User: What surface does this nanobody cover on its target, the archaeal RNA polymerase subunit Rpo11?

Target: MPVKVLQQDKTELRVRFIGESHTSLQVLRERLNSDKGVDYANYFPGHPDLDEPEFFIRTNKGVDPAKLLKKLLSDIQGDYTALKI

Starting nanobody: EVQLVESGGGLVEAGGSLRLSCVASGLTLDDILMAWFRQVPGQEREFVSHILDFLDYIYYADSVKGRFTISRDNAKNAMYLQMNELKPDDTAVYYCAADDDPDNTYVGPESFNFWGQGTQVTVSS

Here is the predicted structure of the unmutated complex.
């Protein structure tokens, strides 16, 4: 999954997803919003003709936003694999 | 058996450079969180830098940003810390650490389950 890091800090991460469907990004949005390690997450669709979508993630103290994102994406992939037989 | 072994420490004058190495056995370093910590006797371990292959993600403590560079070589199962512009305040024992749990999203000394024995870095004025 192509992802570009735009900003990073100890508890904050802004990323741009390249070539991803809105369906996949909505699943990620829902997982971020329900994760107990996330203080705040927001989705930026950007200008429809010019920009690709971005996520901002702020984690609670002690939670690494890159590790959290990696875990959530892996969980999403695992769920799809388990449903495809 | 997992082992992390640091090397490359020593005595250097202020303004000088050192390169630390951390080589792993019993654990493959690719795609796990690796970090450098340092400790002065009587103080808690201080975060220095961490690296994760995911997103080419690298983070530095403010005190070392711009002077230190973390890297890894997965073919050699190794992580490195290039330390430039060293200051007496950089004097410490430097530890490499690894967190191989894909479900762990926390960072901090208690989050890492594998540690090296440390290598002494001494910066003279």
């Amino acid at each position: 999954m192509p992802v570009k890091v735009l900003q990073q800090d100890k508890t904050e991460l802004r990323v741009r997803f390249i070539g991803e469907s809105h369906t996949s990004l909505q699943v990620l949005r829902e997982r971020l919003n329900s994760d107990k390690g996330v203080d705040y997450a927001n989705y930026f669709p950007g200008h429809p003709d010019l920009d690709e979508p971005e996520f901002f993630i702020r984690t609670n103290k002690g939670v690494d936003p890159a590790k959290l994102l990696k875990k959530l994406l892996s969980d999403i992939q695992g769920d799809y694999t388990a449903l495809k037989i | 058996e997992v082992q992390l072994v640091e090397s490359g420490g020593g005595l250097v004058e202020a303004g000088g450079s050192l390169r630390l190495s951390c080589v792993a056995s019993g654990l493959t370093l690719d795609d796990i969180l690796m970090a450098w910590f340092r400790q002065v006797p009587g103080q808690e371990r201080e975060f220095v830098s961490h690296i994760l292959d995911f997103l080419d993600y690298i983070y530095y403590a403010d005190s070392v940003k711009g002077r230190f560079t973390i890297s890894r070589d997965n073919a050699k199962n190794a992580m490195y810390l290039q330390m430039n512009e060293l200051k007496p305040d950089d004097t410490a024992v430097y530890y490499c650490a690894a967190d191989d749990d894909p479900d762990n999203t926390y960072v901090g000394p208690e989050s890492f389950n594998f540690w090296g024995q440390g290598t002494q870095v001494t910066v003279s004025s």

Model: It covers the target's helix from Ala66 to Asp75, the loop leading into it, and a neighbouring strand and turn from Val3 to Lys10. Numbering is sequential along each chain, not by an antibody scheme. Every structure and binding effect here comes from computation, not experiment. Each trial is compared with the reference, the best design so far.

User: The first trial changes Phe54 to Gln, Tyr57 to Thr and Tyr59 to Glu in CDR2, and Val107 to Ser in CDR3. Is it predicted to out-bind the start?

Model: No, it falls far short, with no reliable pose. In the start, Phe54 lies against the target's helix, the tyrosines reach its Gln8 to Lys10 turn, and Val107 touches its Asp64. No single mutation can be blamed.

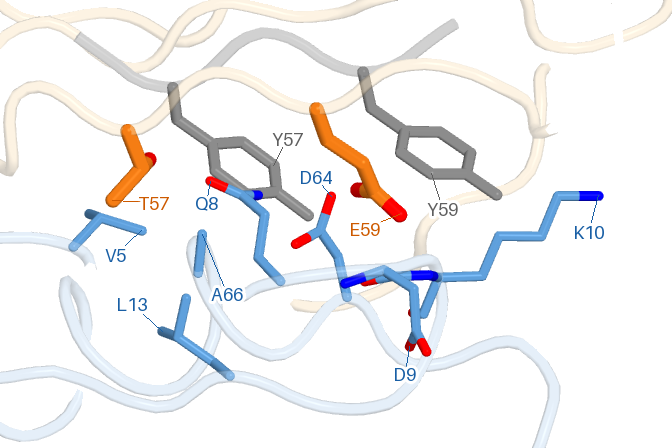
Tyr57 to Thr and Tyr59 to Glu near target Gln8, Asp9 and Asp64, with old side chains gray, new ones orange and target residues blue. These views use one predicted model apiece and draw its polar contacts as dashes; a bond that most other predictions lack is treated as absent in the text.

User: With Leu33 to Tyr in CDR1 and Thr105 to Val in CDR3, should we expect improvement?

Model: Yes, improvement is expected, and this becomes the reference. Position 33 still touches target Lys67. Val105 keeps threonine's contacts with target Leu68 and Lys71 and adds Val63, plausibly suiting that greasy patch, though either mutation could be responsible.

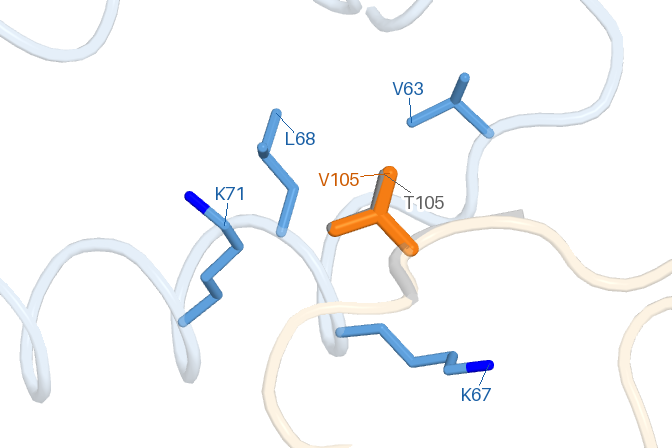
Thr105 to Val beside target Val63, Leu68 and Lys71.

User: Do Tyr59 to His and Val105 to Ile raise, lower or preserve predicted binding?

Model: They preserve it, so the reference stays. Both keep their predecessors' contacts, and isoleucine's extra carbon finds no new partner.

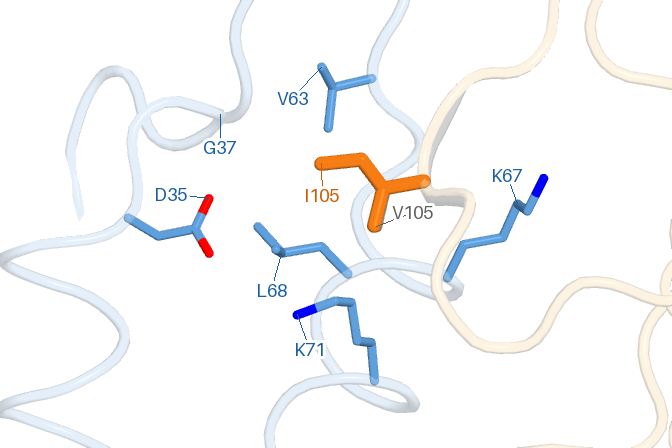
Val105 to Ile near target Val63, Leu68 and Lys71.

User: Can Leu55 to Glu in CDR2, with Tyr59 to His, beat the reference?

Model: No, it is predicted to fall short. His59 hydrogen-bonds to target Gln8 and Asp9, but Glu55 loses leucine's contact with target Val5. Since His59 was tolerated before, the likelier cause is a charge on a hydrophobic patch.

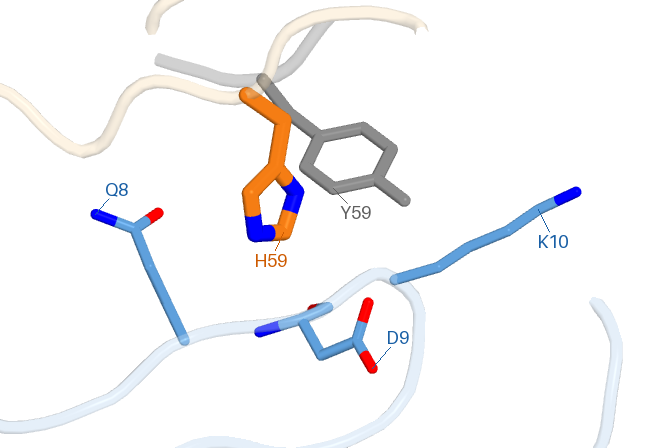
Tyr59 to His beside target Gln8, Asp9 and Lys10.

User: Should Tyr33 to Trp, with Tyr106 to His in CDR3, improve the binder?

Model: No, expect a decline. Trp33 adds contact with target Asp64. His106 bonds to the backbone of target Gly62, but gives up packing on Val63 and a backbone hydrogen bond to Lys67, perhaps a poor trade.

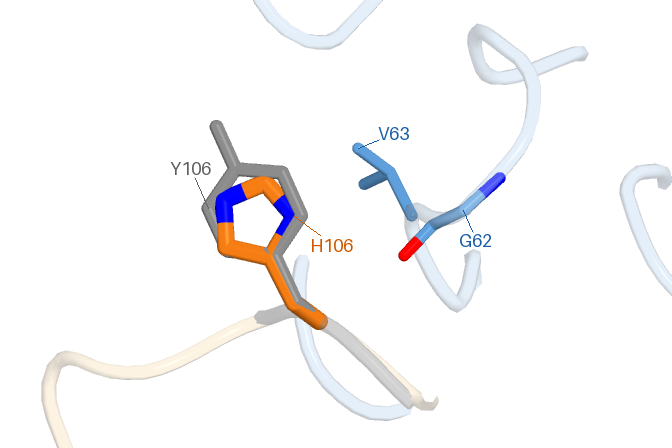
Tyr106 to His beside target Gly62 and Val63.

User: What is the predicted effect of Asp31 to Gln in CDR1, Phe54 to Leu, Tyr57 to Asp and Tyr59 to Thr?

Model: They lower binding greatly, leaving the pose uncertain. Asp31's salt bridge to target Lys70 is removed along with three aromatic rings, and Asp57 could repel target Asp64.

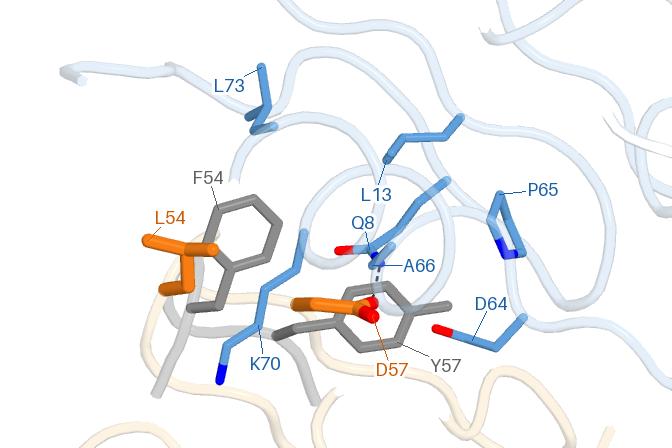
Tyr57 to Asp and Phe54 to Leu near target Asp64, Ala66 and Lys70.

User: Can Tyr59 to Leu and Tyr106 to Phe out-bind the reference?

Model: No, the prediction is a tie. Leu59 still rests on target Asp9 and Lys10, and Phe106 on target Val63, suggesting that neither hydroxyl is essential.

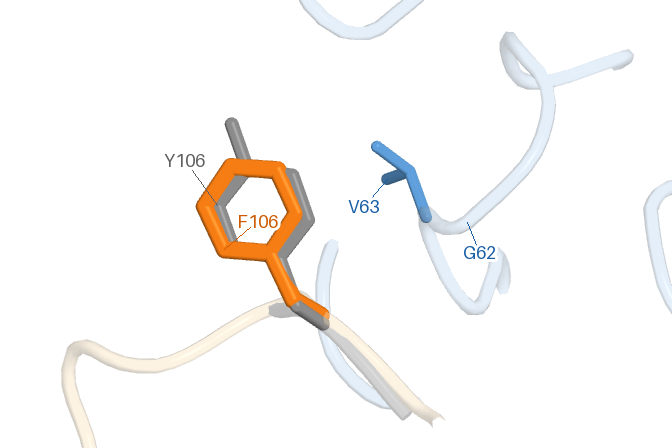
Tyr106 to Phe beside target Gly62 and Val63.

User: Should we expect a gain from Leu55 to Ala, Tyr59 to Ile, Asp99 to Val in CDR3 and Val107 to Ser?

Model: No, expect a steep decline, without a dependable pose. Alanine probably cannot cover target Val3 and Val5 as leucine does, and Val99 cannot replace the salt bridge to target Lys67, but their shares are unknown.

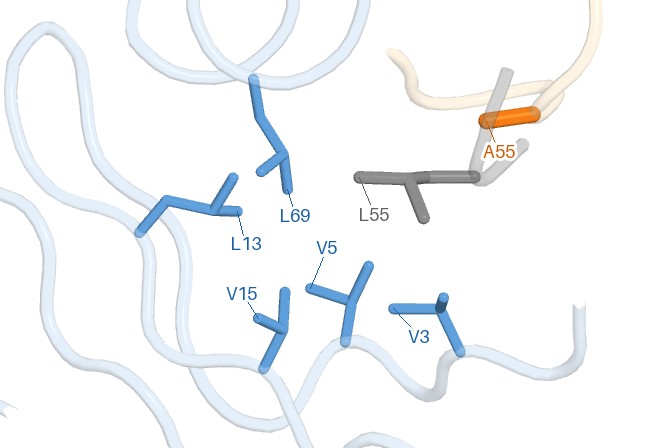
Leu55 to Ala, laid onto the earlier design's pose, near target Val3, Val5 and Leu13.

User: How does predicted binding respond to Tyr33 to Met, Asp56 to Gln in CDR2, Asp99 to Asn and Val105 to Tyr?

Model: It rises, and all four carry forward. Tyr105 keeps valine's contacts and extends to target Asp35, Gly37 and Lys67, hydrogen-bonding to Asp35 and the Gly37 backbone. Met33 adds target Asp64, Gln56 has no lasting contact, and Asn99 gives up the Lys67 salt bridge. Tyrosine's reach is an attractive explanation, though it is not isolated.

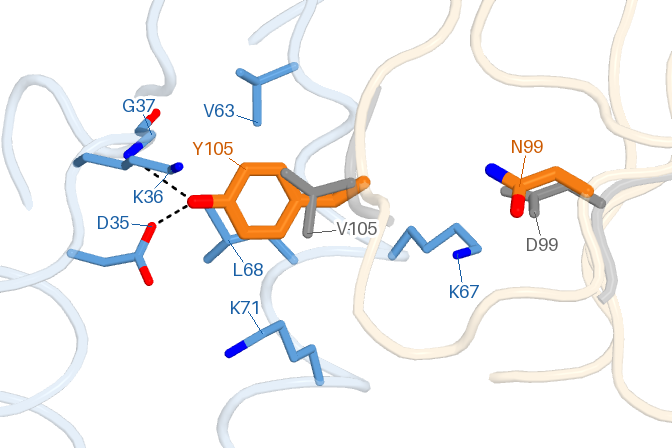
Val105 to Tyr and Asp99 to Asn near target Asp35, Gly37 and Lys67.

User: Can Asp31 to Glu, His50 to Phe in CDR2, Asp103 to Val in CDR3 and Tyr106 to Gln surpass that?

Model: No, they are predicted to fall far short, and no convincing pose emerges. Phenylalanine cannot make His50's new hydrogen bond to target Asp64, and the other mutations may disturb contacts with target Lys70, Lys71 and Val63.

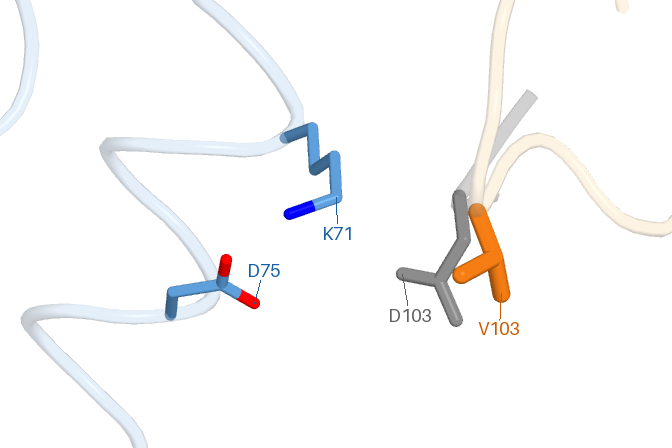
Asp103 to Val, laid onto the earlier design's pose, near target Lys71 and Asp75.

User: Should Tyr57 to Ser alone improve the binder?

Model: Yes, improvement is expected, making this the reference. The ring lay against target Gln8, Asp64 and Ala66, whereas serine simply hydrogen-bonds to Asp64. The binder's Leu55 gains target Leu13, Ala66 and a backbone bond to Gln8, although Phe54 loses target Leu73. The smaller side chain may let the loop settle better.

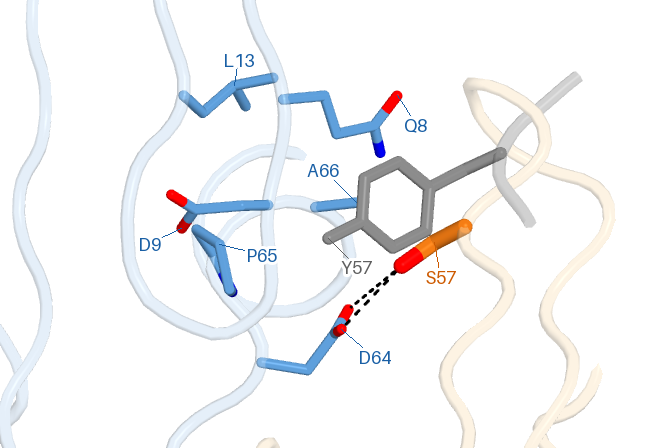
Tyr57 to Ser near target Gln8, Asp64 and Ala66.

User: Do Gln56 to Asp, Asn99 to Asp, Tyr105 to Thr and Glu110 to Asp in CDR3 raise, lower or preserve predicted binding?

Model: They lower it. The salt bridge to target Lys67 returns, but Thr105 loses target Asp35, Gly37 and Val63, which probably matters more. Positions 56 and 110 have little or no contact.

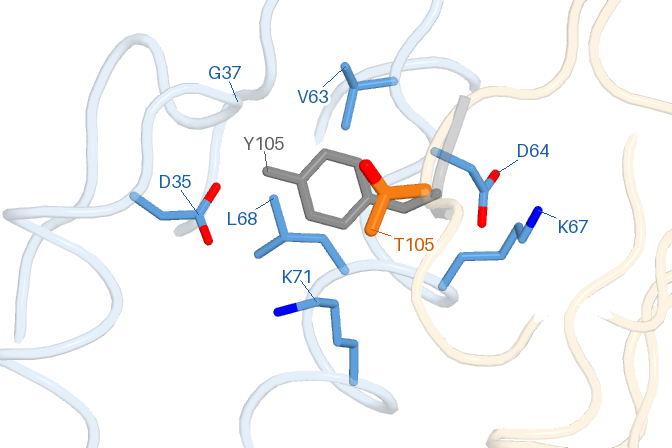
Tyr105 to Thr near target Asp35, Gly37 and Val63.

User: Can Tyr59 to Lys and Val107 to Tyr beat the reference?

Model: No, they fall short in the prediction. Lys59 swaps a hydrogen bond to target Asp9's backbone for a salt bridge with Asp64, and Tyr107 adds target Val63. These contacts do not explain the decline.

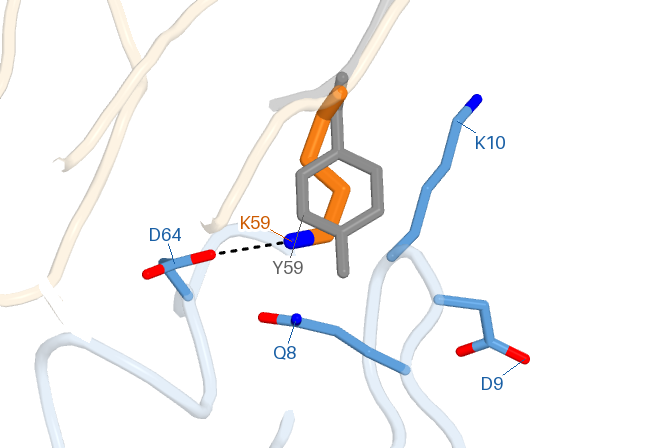
Tyr59 to Lys near target Asp9, Lys10 and Asp64.

User: Should we expect improvement from Leu52 to Tyr and Gln56 to His in CDR2, with Pro102 to Trp and Tyr105 to Asn in CDR3?

Model: No, expect a decline. Tyr52 and Trp102 gain contacts along the target's helix, and His56 only grazes target Gln8. Asn105 loses target Asp35, Gly37, Val63 and Lys71, which may outweigh those gains.

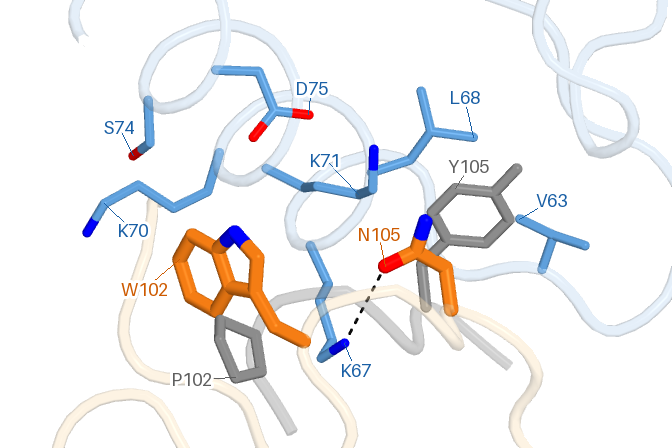
Tyr105 to Asn and Pro102 to Trp near target Val63, Lys67 and Lys71.

User: What do Met33 to Phe, Tyr59 to Phe, Tyr105 to Gly and Tyr106 to Arg do to predicted binding?

Model: They lower it sharply. Gly105 retains only the backbone bond to target Asp64, and Arg106 leaves target Val63, probably stripping CDR3 of much of its grip. Phe33 loses its packing on target Asp64, and Phe59 the hydrogen bond to target Asp9.

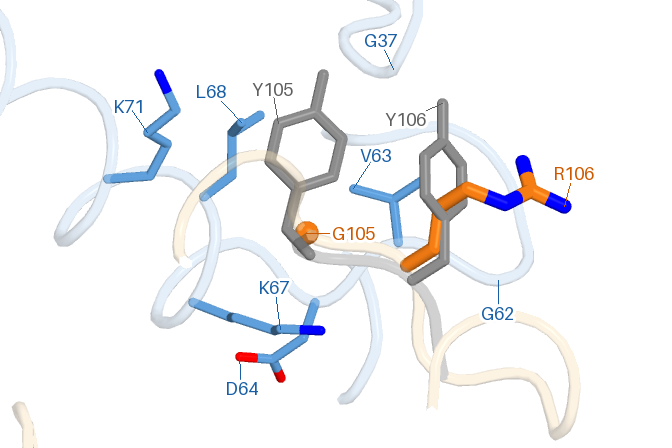
Tyr105 to Gly and Tyr106 to Arg near target Val63, Asp64 and Lys67.

User: Can Asp103 to Arg out-bind the reference?

Model: No, a tie is predicted. Aspartate sits near the like-charged target Asp75. Arginine makes a salt bridge there but lies close to the positive target Lys71, apparently exchanging one repulsion for another.

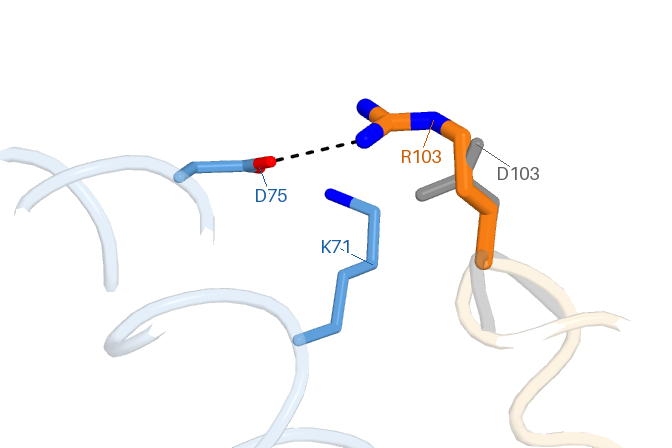
Asp103 to Arg beside target Lys71 and Asp75.

User: Should Ser111 to Ala in CDR3 improve the binder?

Model: No, expect no meaningful change. Neither side chain makes lasting contact with the target.

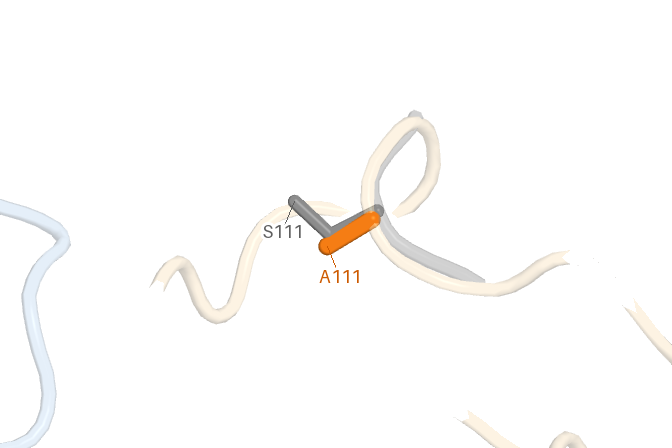
Ser111 to Ala, with no target residue close enough to draw.

User: Which design is best overall, and what does this target want?

Model: The reference established by Tyr57 to Ser is best, and is predicted to bind far better than the start. It also carries Leu33 to Met, Asp56 to Gln, Asp99 to Asn and Thr105 to Tyr.

Final nanobody: EVQLVESGGGLVEAGGSLRLSCVASGLTLDDIMMAWFRQVPGQEREFVSHILDFLQSIYYADSVKGRFTISRDNAKNAMYLQMNELKPDDTAVYYCAANDDPDNYYVGPESFNFWGQGTQVTVSS

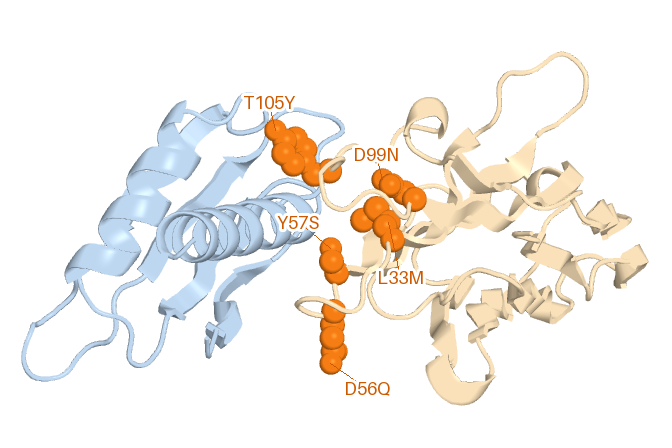
The final complex, with the target pale blue, the binder pale orange and side chains that differ from the start as orange spheres.

The predictions favor tyrosine at binder position 105, its ring against target Val63, Leu68 and Lys71 and its hydroxyl reaching toward Asp35 and Gly37. Beside it, Tyr or Phe at 106 covers target Val63, while the backbones of 105 and 107 pair with the target's loop. In CDR2, they favor hydrophobic Phe54 and Leu55 against the target's helix and strand, and a small serine at 57 that joins His50 in bonding to target Asp64. The binder's Asp31 pairs with target Lys70, and Asn99 suffices at target Lys67.

Position 59 tolerates His or Leu in the combinations tried, and reversing the charge at 103 brings no predicted gain. The predictions argue against shrinking Tyr105, charging Leu55 or putting His, Gln or Arg at 106, although these warnings all rest on combined mutations.